# Design review: a nanobody against an alphaproteobacterial transcriptional regulator

The target is a transcriptional regulator from Alphaproteobacteria, possibly just one domain of it: MRTTLSSLALLAGLLASAGLAHSARAAELVMLEQQGCEWCAMWHEQIGPIYPKTEEGRRAPLRQVDIHAPMPDDLSEIRSDHFTPTFVLVEDGVEIGRIRGYPGEDFFWGCWAGFWRIWTRPRRSEAPWRCRMRPHDS

The starting nanobody, numbered sequentially rather than by an antibody scheme: QVQLVESGGGLVQPGGSLRLSCAASRSVSNMIYVGWYRQAPGKERESVASHIEGGPPKYADSVKGRFTISRDNAKNTVYLQMNSLKPEDTAVYYCTTLDYDEGEFSWGQGTQVTVSS

Co-folded model of the target and the binder:
């Protein structure tokens, strides 16, 4: 004979609500920029209007940071860069990688594919991935 | 540092075909981006064809249907097949790649393509 529990009190009304509000937040693409930056302006003209509508932009929404302003407290661990624009992929306050510069759309999206590779491939290095143009391509 | 060497350029008549090759010093299979740019005298360098890992190839409107980018992992080479060539295609053509491990875009020295009768 199998053991049986005779309770018919089925109150399935319990909500596990509190834990769901603390899901890991999405990554952010932190754009280090400054006024008068021609490449920054070019990015805002060419990519900015479409970025929030892309898979990349939904995965890592843009966050603009002026390099001449104090770094926000939650980004205190992120190394500043005076070269603008610099795009830093941040996940849970940790830099995953960065794109240094913006000479054009192919460069930006090509570098972004490197971020996808990071998330889909086991990493052996603790160092953040970096994507940049050749020296002298400013 | 990835080294890139283009070849296959030359003089061709309108309507002709050429295949450009780009030999790479690192495995082409690890390149998350491959592309071809061109620069005509007095003009800015422009993207002609590109392939980003995970997506389809992309082409400039002026070359769609005539040019095809591809890569051959066994030969460690990126190609640009150019068909139905026009005088407007005359330029120096440059190969460019982004190797994932290097994290740096590399450029070749270029190969001249001249389309003239």
């Amino acid at each position: 004979m199998r053991t049986t529990l005779s309770s018919l009190a089925l109150l399935a009304g319990l909500l596990a609500s509190a834990g769901l509000a603390h899901s890991a937040r999405a990554a952010e693409l932190v754009m280090l920029e400054q006024q008068g930056c021609e490449w920054c302006a070019m990015w805002h003209e060419q990519i900015g209007p479409i970025y929030p509508k892309t898979e990349e932009g939904r995965r890592a929404p843009l966050r603009q940071v002026d390099i001449h302003a104090p770094m926000p407290d939650d980004l205190s661990e992120i190394r500043s860069d005076h070269f603008t624009p610099t795009f830093v992929l941040v996940e849970d306050g940790v830099e995953i990688g960065r794109i240094r510069g913006y000479p054009g759309e192919d460069f930006f999206w090509g570098c972004w594919a490197g971020f996808w590779r990071i998330w889909t491939r086991p990493r052996r290095s603790e160092a953040p991935w970096r994507c940049r143009m050749r020296p002298h391509d400013s | 540092q990835v080294q890139l060497v283009e070849s296959g350029g030359g003089l061709v008549q309108p309507g002709g075909s050429l295949r450009l090759s780009c030999a790479a010093s690192r495995s082409v299979s690890n390149m998350i981006y491959v592309g071809w740019y061109r620069q005509a005298p007095g003009k800015e360098r422009e993207s002609v064809a590109s392939h980003i890992e995970g997506g389809p190839p992309k082409y400039a409107d002026s070359v769609k249907g005539r040019f095809t980018i591809s890569r051959d992992n066994a030969k460690n080479t990126v190609y640009l097949q150019m068909n139905s060539l026009k005088p407007e295609d005359t330029a120096v053509y440059y190969c460019t790649t982004l190797d994932y491990d290097e994290g740096e875009f590399s450029w070749g020295q270029g190969t001249q393509v001249t389309v003239s009768s």

All structures and binding effects here come from computed models of the complex, not from measurements.

## CDR1 at the target's D106 and R117

The first candidate is N30S/Y33L, in CDR1. The binder's N30 hydrogen-bonds to the target's R117, while Y33 hydrogen-bonds to the target's D106 and rests against it and G110. The variant is predicted to gain affinity and becomes the working design.

S30 holds R117 through a backbone hydrogen bond, L33 still touches D106, and the binder's S50 picks up a hydrogen bond to D106, although CDR3 loses some packing. Leucine may fit here more easily than a ring, but neither edit is tested alone.

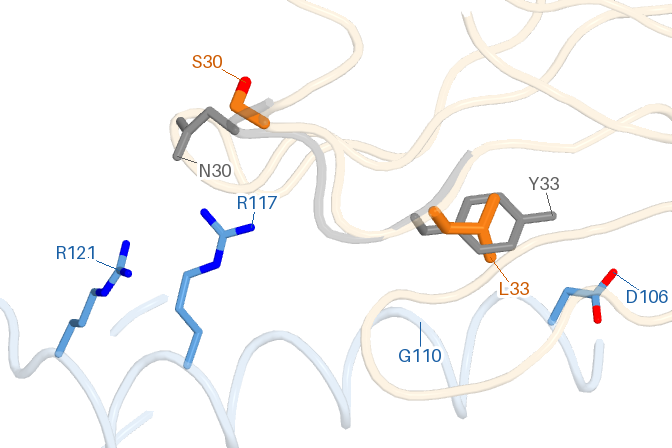
N30S/Y33L, with old side chains in gray, new ones in orange, and the target's D106, G110, R117 and R121 in blue. Only one of the repeated predictions is pictured each time, with dashes for its possible hydrogen bonds; the text follows the consensus of the predictions, so the two can differ.

## CDR3 and CDR2 around the target's G110

L98Q/G103S changes CDR3, where L98 lies against the target's G110, C111 and C131, and G103 pairs its backbone with that of the target's R132. The takeaway is that predicted binding deteriorates sharply, and the edits are dropped. The model cannot place this binder reliably, so its contacts are unknown. Glutamine may be too polar for the cysteine patch, or serine may disturb a backbone shape that needs glycine.

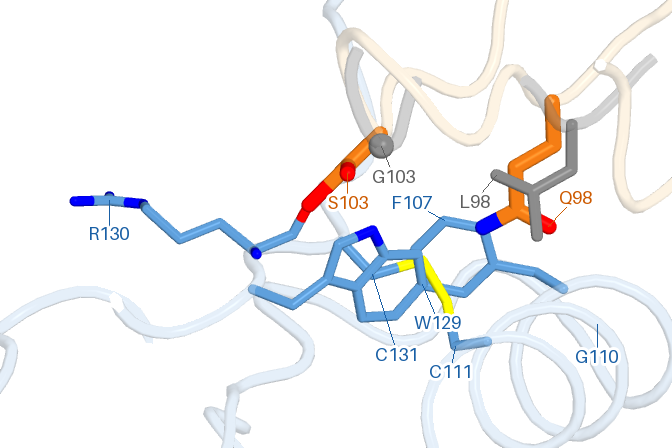
L98Q/G103S beside the target's F107, G110, C111, W129, R130 and C131.

S50Q/I52V alters CDR2, where S50 hydrogen-bonds to the target's D106 and I52 covers the target's W109 and G110. This form is expected to grip far less tightly and is set aside. Q50 only grazes D106, V52 only grazes the target's A113, and the binder's L33 and L98 also lose contacts. The lost hydrogen bond and the shorter hydrophobic side chain could both contribute.

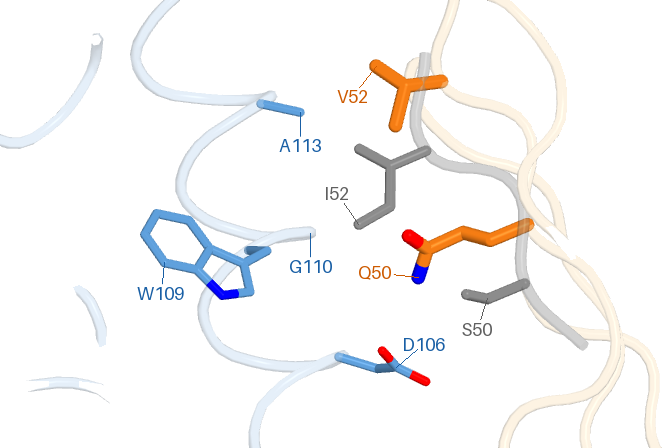
S50Q/I52V with the target's D106, W109, G110 and A113.

## The surface around the target's G114 and W129

I32L edits a CDR1 residue that touches the target's G110, A113 and W129. It makes predicted binding stronger and joins the working design. L32 keeps A113 and W129 and trades G110 for G114. The binder's I52, Y100 and W107 also gain contacts with the target's D106, I118 and H136, respectively. Leucine is the same size as isoleucine but branches farther from the backbone, so the benefit probably comes from shape.

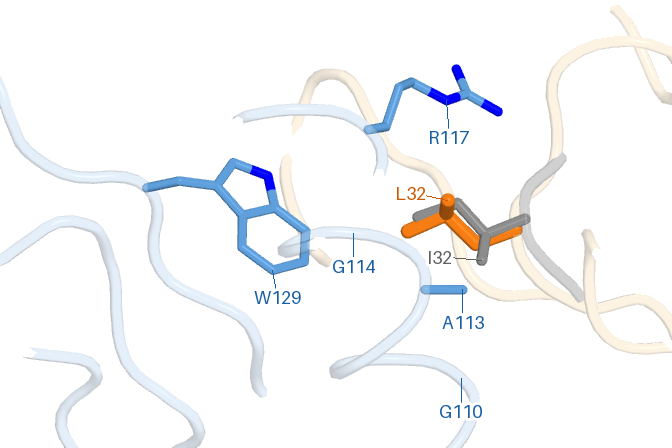
I32L among the target's G110, A113, G114, R117 and W129.

Y100E replaces a CDR3 tyrosine that lies across the target's G114, R117, I118, R123 and W129, with a backbone hydrogen bond to W129. When it is modeled, the complex is destabilized, so Y100 stays. E100 keeps the backbone bond and forms salt bridges with the target's R117 and R121, but packs only against R117. Matching the nearby charges apparently does not repay the loss of the ring's broad contact.

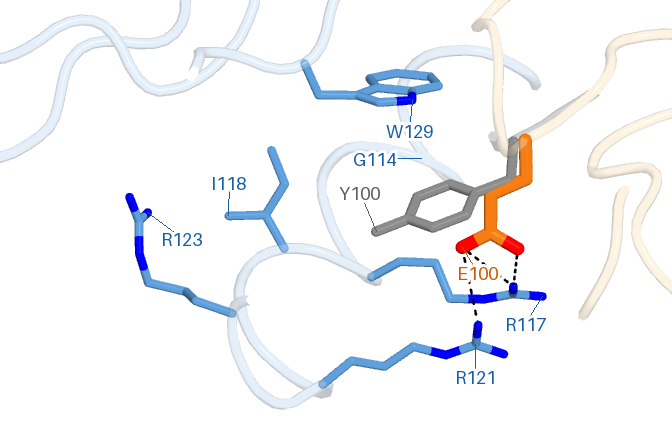
Y100E with the target's G114, R117, I118, R121, R123 and W129.

## The target's R132 strand and D106

In M31I/E102K/G103S/F105L, the binder's M31 and E102 only brush the target's R117 and R130, respectively. G103 and F105 bond to the target's backbone at R132, and F105 also bonds to its R134 and nestles against its F107 and M133. The variant is predicted to lose much of its affinity and is not kept. No dependable pose emerges to explain why. G103S recurs from an earlier losing candidate, which makes it a suspect without isolating it.

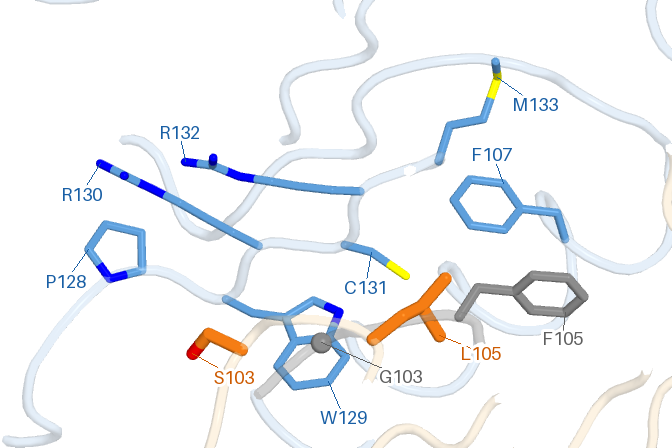
G103S/F105L near the target's F107 and the stretch from P128 to M133.

S50R/G55D/P56G/F105Y spans CDR2 and CDR3. S50 hydrogen-bonds to the target's D106, G55 and P56 have no lasting target contact, and F105 sits against the target's F107 and M133. Here the prediction is that binding improves, and all four edits enter the working design.

R50 lies against D106 and forms a salt bridge with it, while the binder's K58 loses its own bridge to that residue. Y105 keeps the phenylalanine's contacts, and D55 and G56 still make no steady ones. The new charge pair is a plausible cause, though a change in loop shape could also matter.

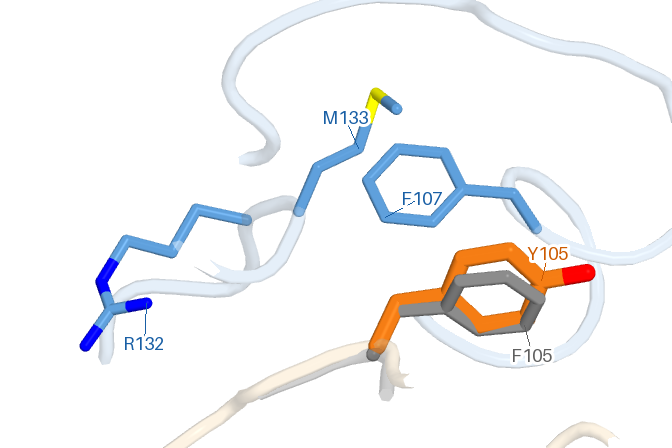
F105Y beside the target's F107, R132 and M133.

## CDR1 and its neighbors along the target's helix

L33F changes the binder leucine that now touches the target's D106 and G110. This form is expected to hold the target less tightly, so L33 remains. F33 touches the same residues and new contacts appear elsewhere, so the contacts do not explain the loss. Together with the earlier Y33L, the result suggests that leucine suits this position better than an aromatic ring.

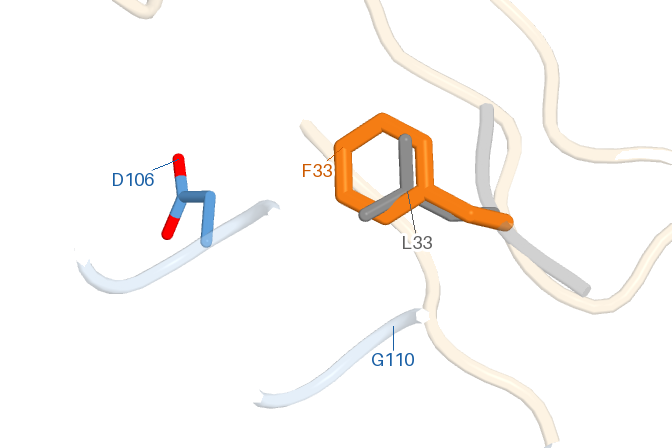
L33F with the target's D106 and G110.

L32M/L33M/I52T/G103F reaches all three loops. L32 meets the target's A113, G114 and W129, L33 and I52 together cover its D106, W109 and G110, and G103 pairs with its R132. The combination makes computed binding much weaker and is discarded. With no trustworthy pose, the cause is open: a ring in place of glycine might crowd the strand, and threonine offers less hydrophobic surface than isoleucine.

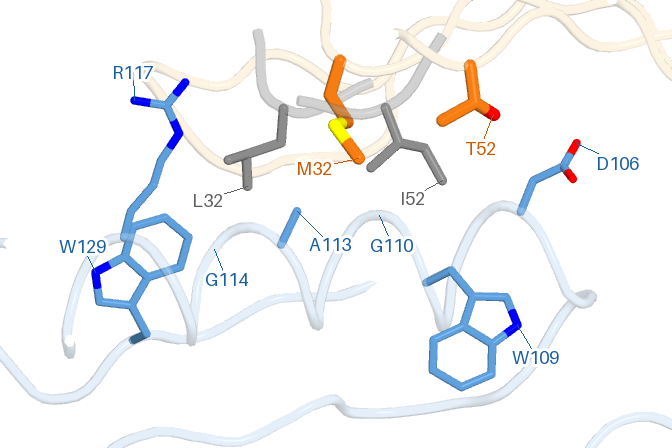
L32M/I52T with the target's D106, W109, G110, A113, G114, R117 and W129.

L32D/E104D edits the same L32 along with CDR3's E104, which forms a salt bridge with the target's R132 and leans on its R134. The modeled complex is strongly destabilized, and the working design is unchanged. D104 keeps its bridge but leaves R134. D32 gives up the leucine's packing for a salt bridge with the target's R117, and the binder's I52 comes off W109 and G110. As with Y100E, a charge pair seems a poor substitute for hydrophobic contact, although E104D may share the blame.

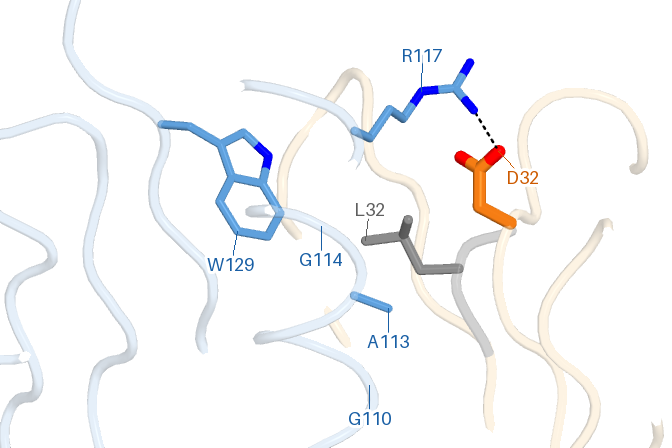
L32D among the target's G110, A113, G114, R117 and W129.

L32A/L33I/E53G/P57I changes both CDR1 leucines on the target's helix, plus CDR2's E53, which forms a salt bridge with the target's R117, and P57, which has no stable contact. Predicted affinity falls steeply, and none of the edits is retained. The model finds no convincing arrangement of the complex. Shrinking L32 and removing the E53 charge are both plausible causes.

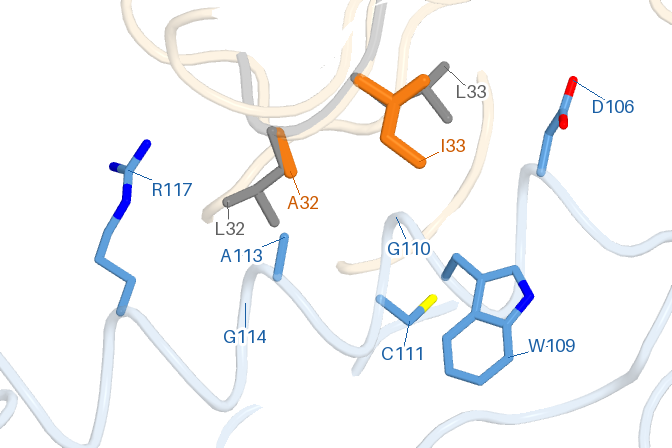
L32A/L33I, laid onto the earlier design's pose, with the target's D106, W109, G110, C111, A113, G114 and R117.

## Side chains facing the target's W129 and F107

L32P/P57I/Y100F/Y105F combines edits at the helix-facing L32 and the noncontacting P57 with edits to two CDR3 tyrosines. Y100 covers the target's G114, R117, I118 and W129, and Y105 meets its F107 and M133. The upshot is that predicted binding deteriorates badly, so the candidate is dropped. Both phenylalanines preserve the tyrosines' contacts, whereas P32 touches the target's A113 and R117 but loses G114 and W129. That points tentatively to proline, which may also distort CDR1.

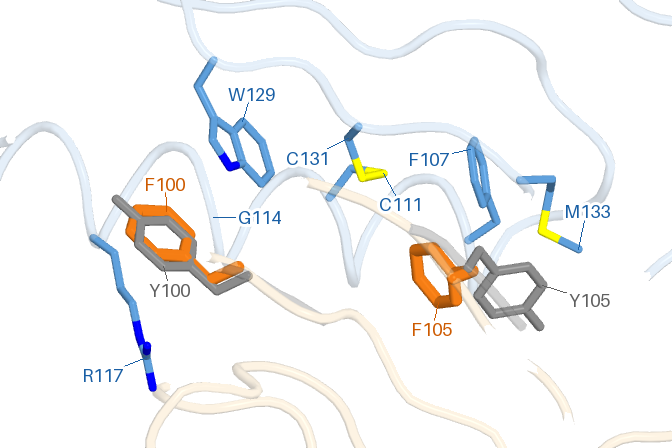
Y100F/Y105F with the target's F107, C111, G114, R117, W129, C131 and M133.

Y100F alone removes the hydroxyl from the ring over the target's G114, R117, I118 and W129. This form is predicted to grip about as tightly, and the working design keeps tyrosine. F100 makes the same contacts, including the backbone hydrogen bond to W129. The ring appears to do the work, so this edit is unlikely to explain the previous loss by itself.

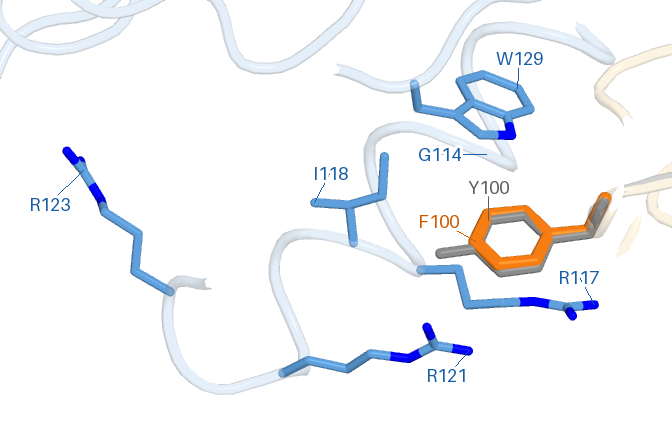
Y100F beside the target's G114, R117, I118, R121, R123 and W129.

E53G/Y100L/E104L/Y105N replaces the binder glutamates paired with the target's R117 and R132, and the rings that meet its W129 and F107. The set makes expected binding far weaker and is left behind. The pose is too uncertain to read, but removing salt bridges and aromatic packing together probably costs too much.

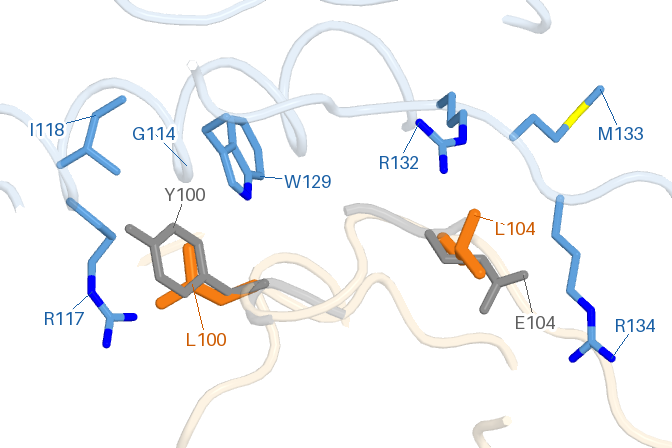
Y100L/E104L with the target's G114, R117, I118, W129, R132, M133 and R134.

L32W exchanges the CDR1 leucine lying against the target's A113, G114 and W129. When it is modeled, the complex is greatly destabilized, and L32 stays. No reliable pose results. Since this is a single edit, a reasonable inference is that tryptophan is too large for a space that accommodates leucine or isoleucine.

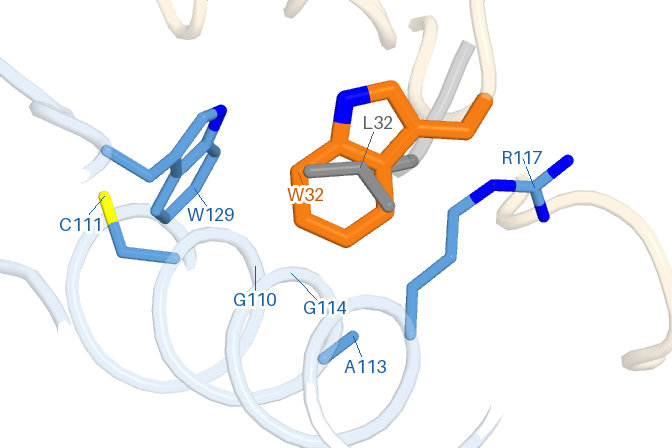
L32W among the target's G110, C111, A113, G114, R117 and W129.

## The whole interface

The best design carries N30S/I32L/Y33L/S50R/G55D/P56G/F105Y. Its interface is modeled with confidence, and it is predicted to bind far better than the starting nanobody.

Its sequence: QVQLVESGGGLVQPGGSLRLSCAASRSVSSMLLVGWYRQAPGKERESVARHIEGDGPKYADSVKGRFTISRDNAKNTVYLQMNSLKPEDTAVYYCTTLDYDEGEYSWGQGTQVTVSS

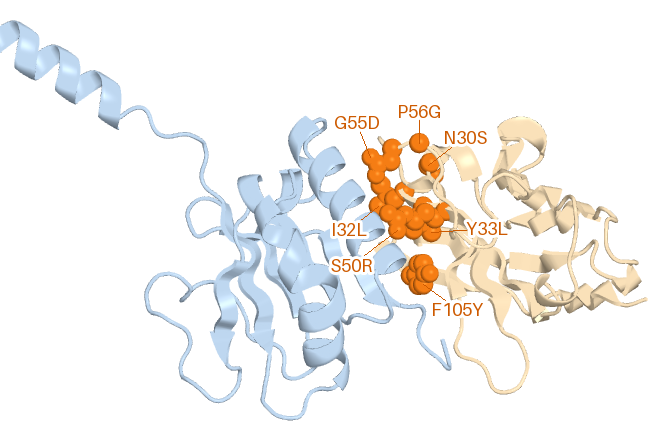
The final complex, with the target in pale blue, the binder in pale orange and side chains that differ from the start as orange spheres.

The predictions favor medium-sized aliphatic side chains along the target's helix. Single edits support leucine at binder positions 32 and 33, while the case for I52 and L98 rests on contacts and combined edits. Position 100 favors a ring over the target's G114, I118 and W129, with tyrosine and phenylalanine about equal. Either ring at binder position 105 covers the target's F107 and M133.

Around this core, the favored design meets the target's D106 with R50 and the framework residues Y37 and S47. It pairs E53 and E104 with the target's R117 and R132, and bonds G103 and Y105 to the target's backbone. No single edit tests these polar contacts, but every candidate that replaces G103 fares far worse, so glycine is the cautious choice.

The models argue against tryptophan at binder position 32, phenylalanine at 33 and glutamate at 100. Less directly, they also disfavor aspartate, alanine or proline at 32. Near the target's R117, they favor preserving hydrophobic packing over trading it for another salt bridge.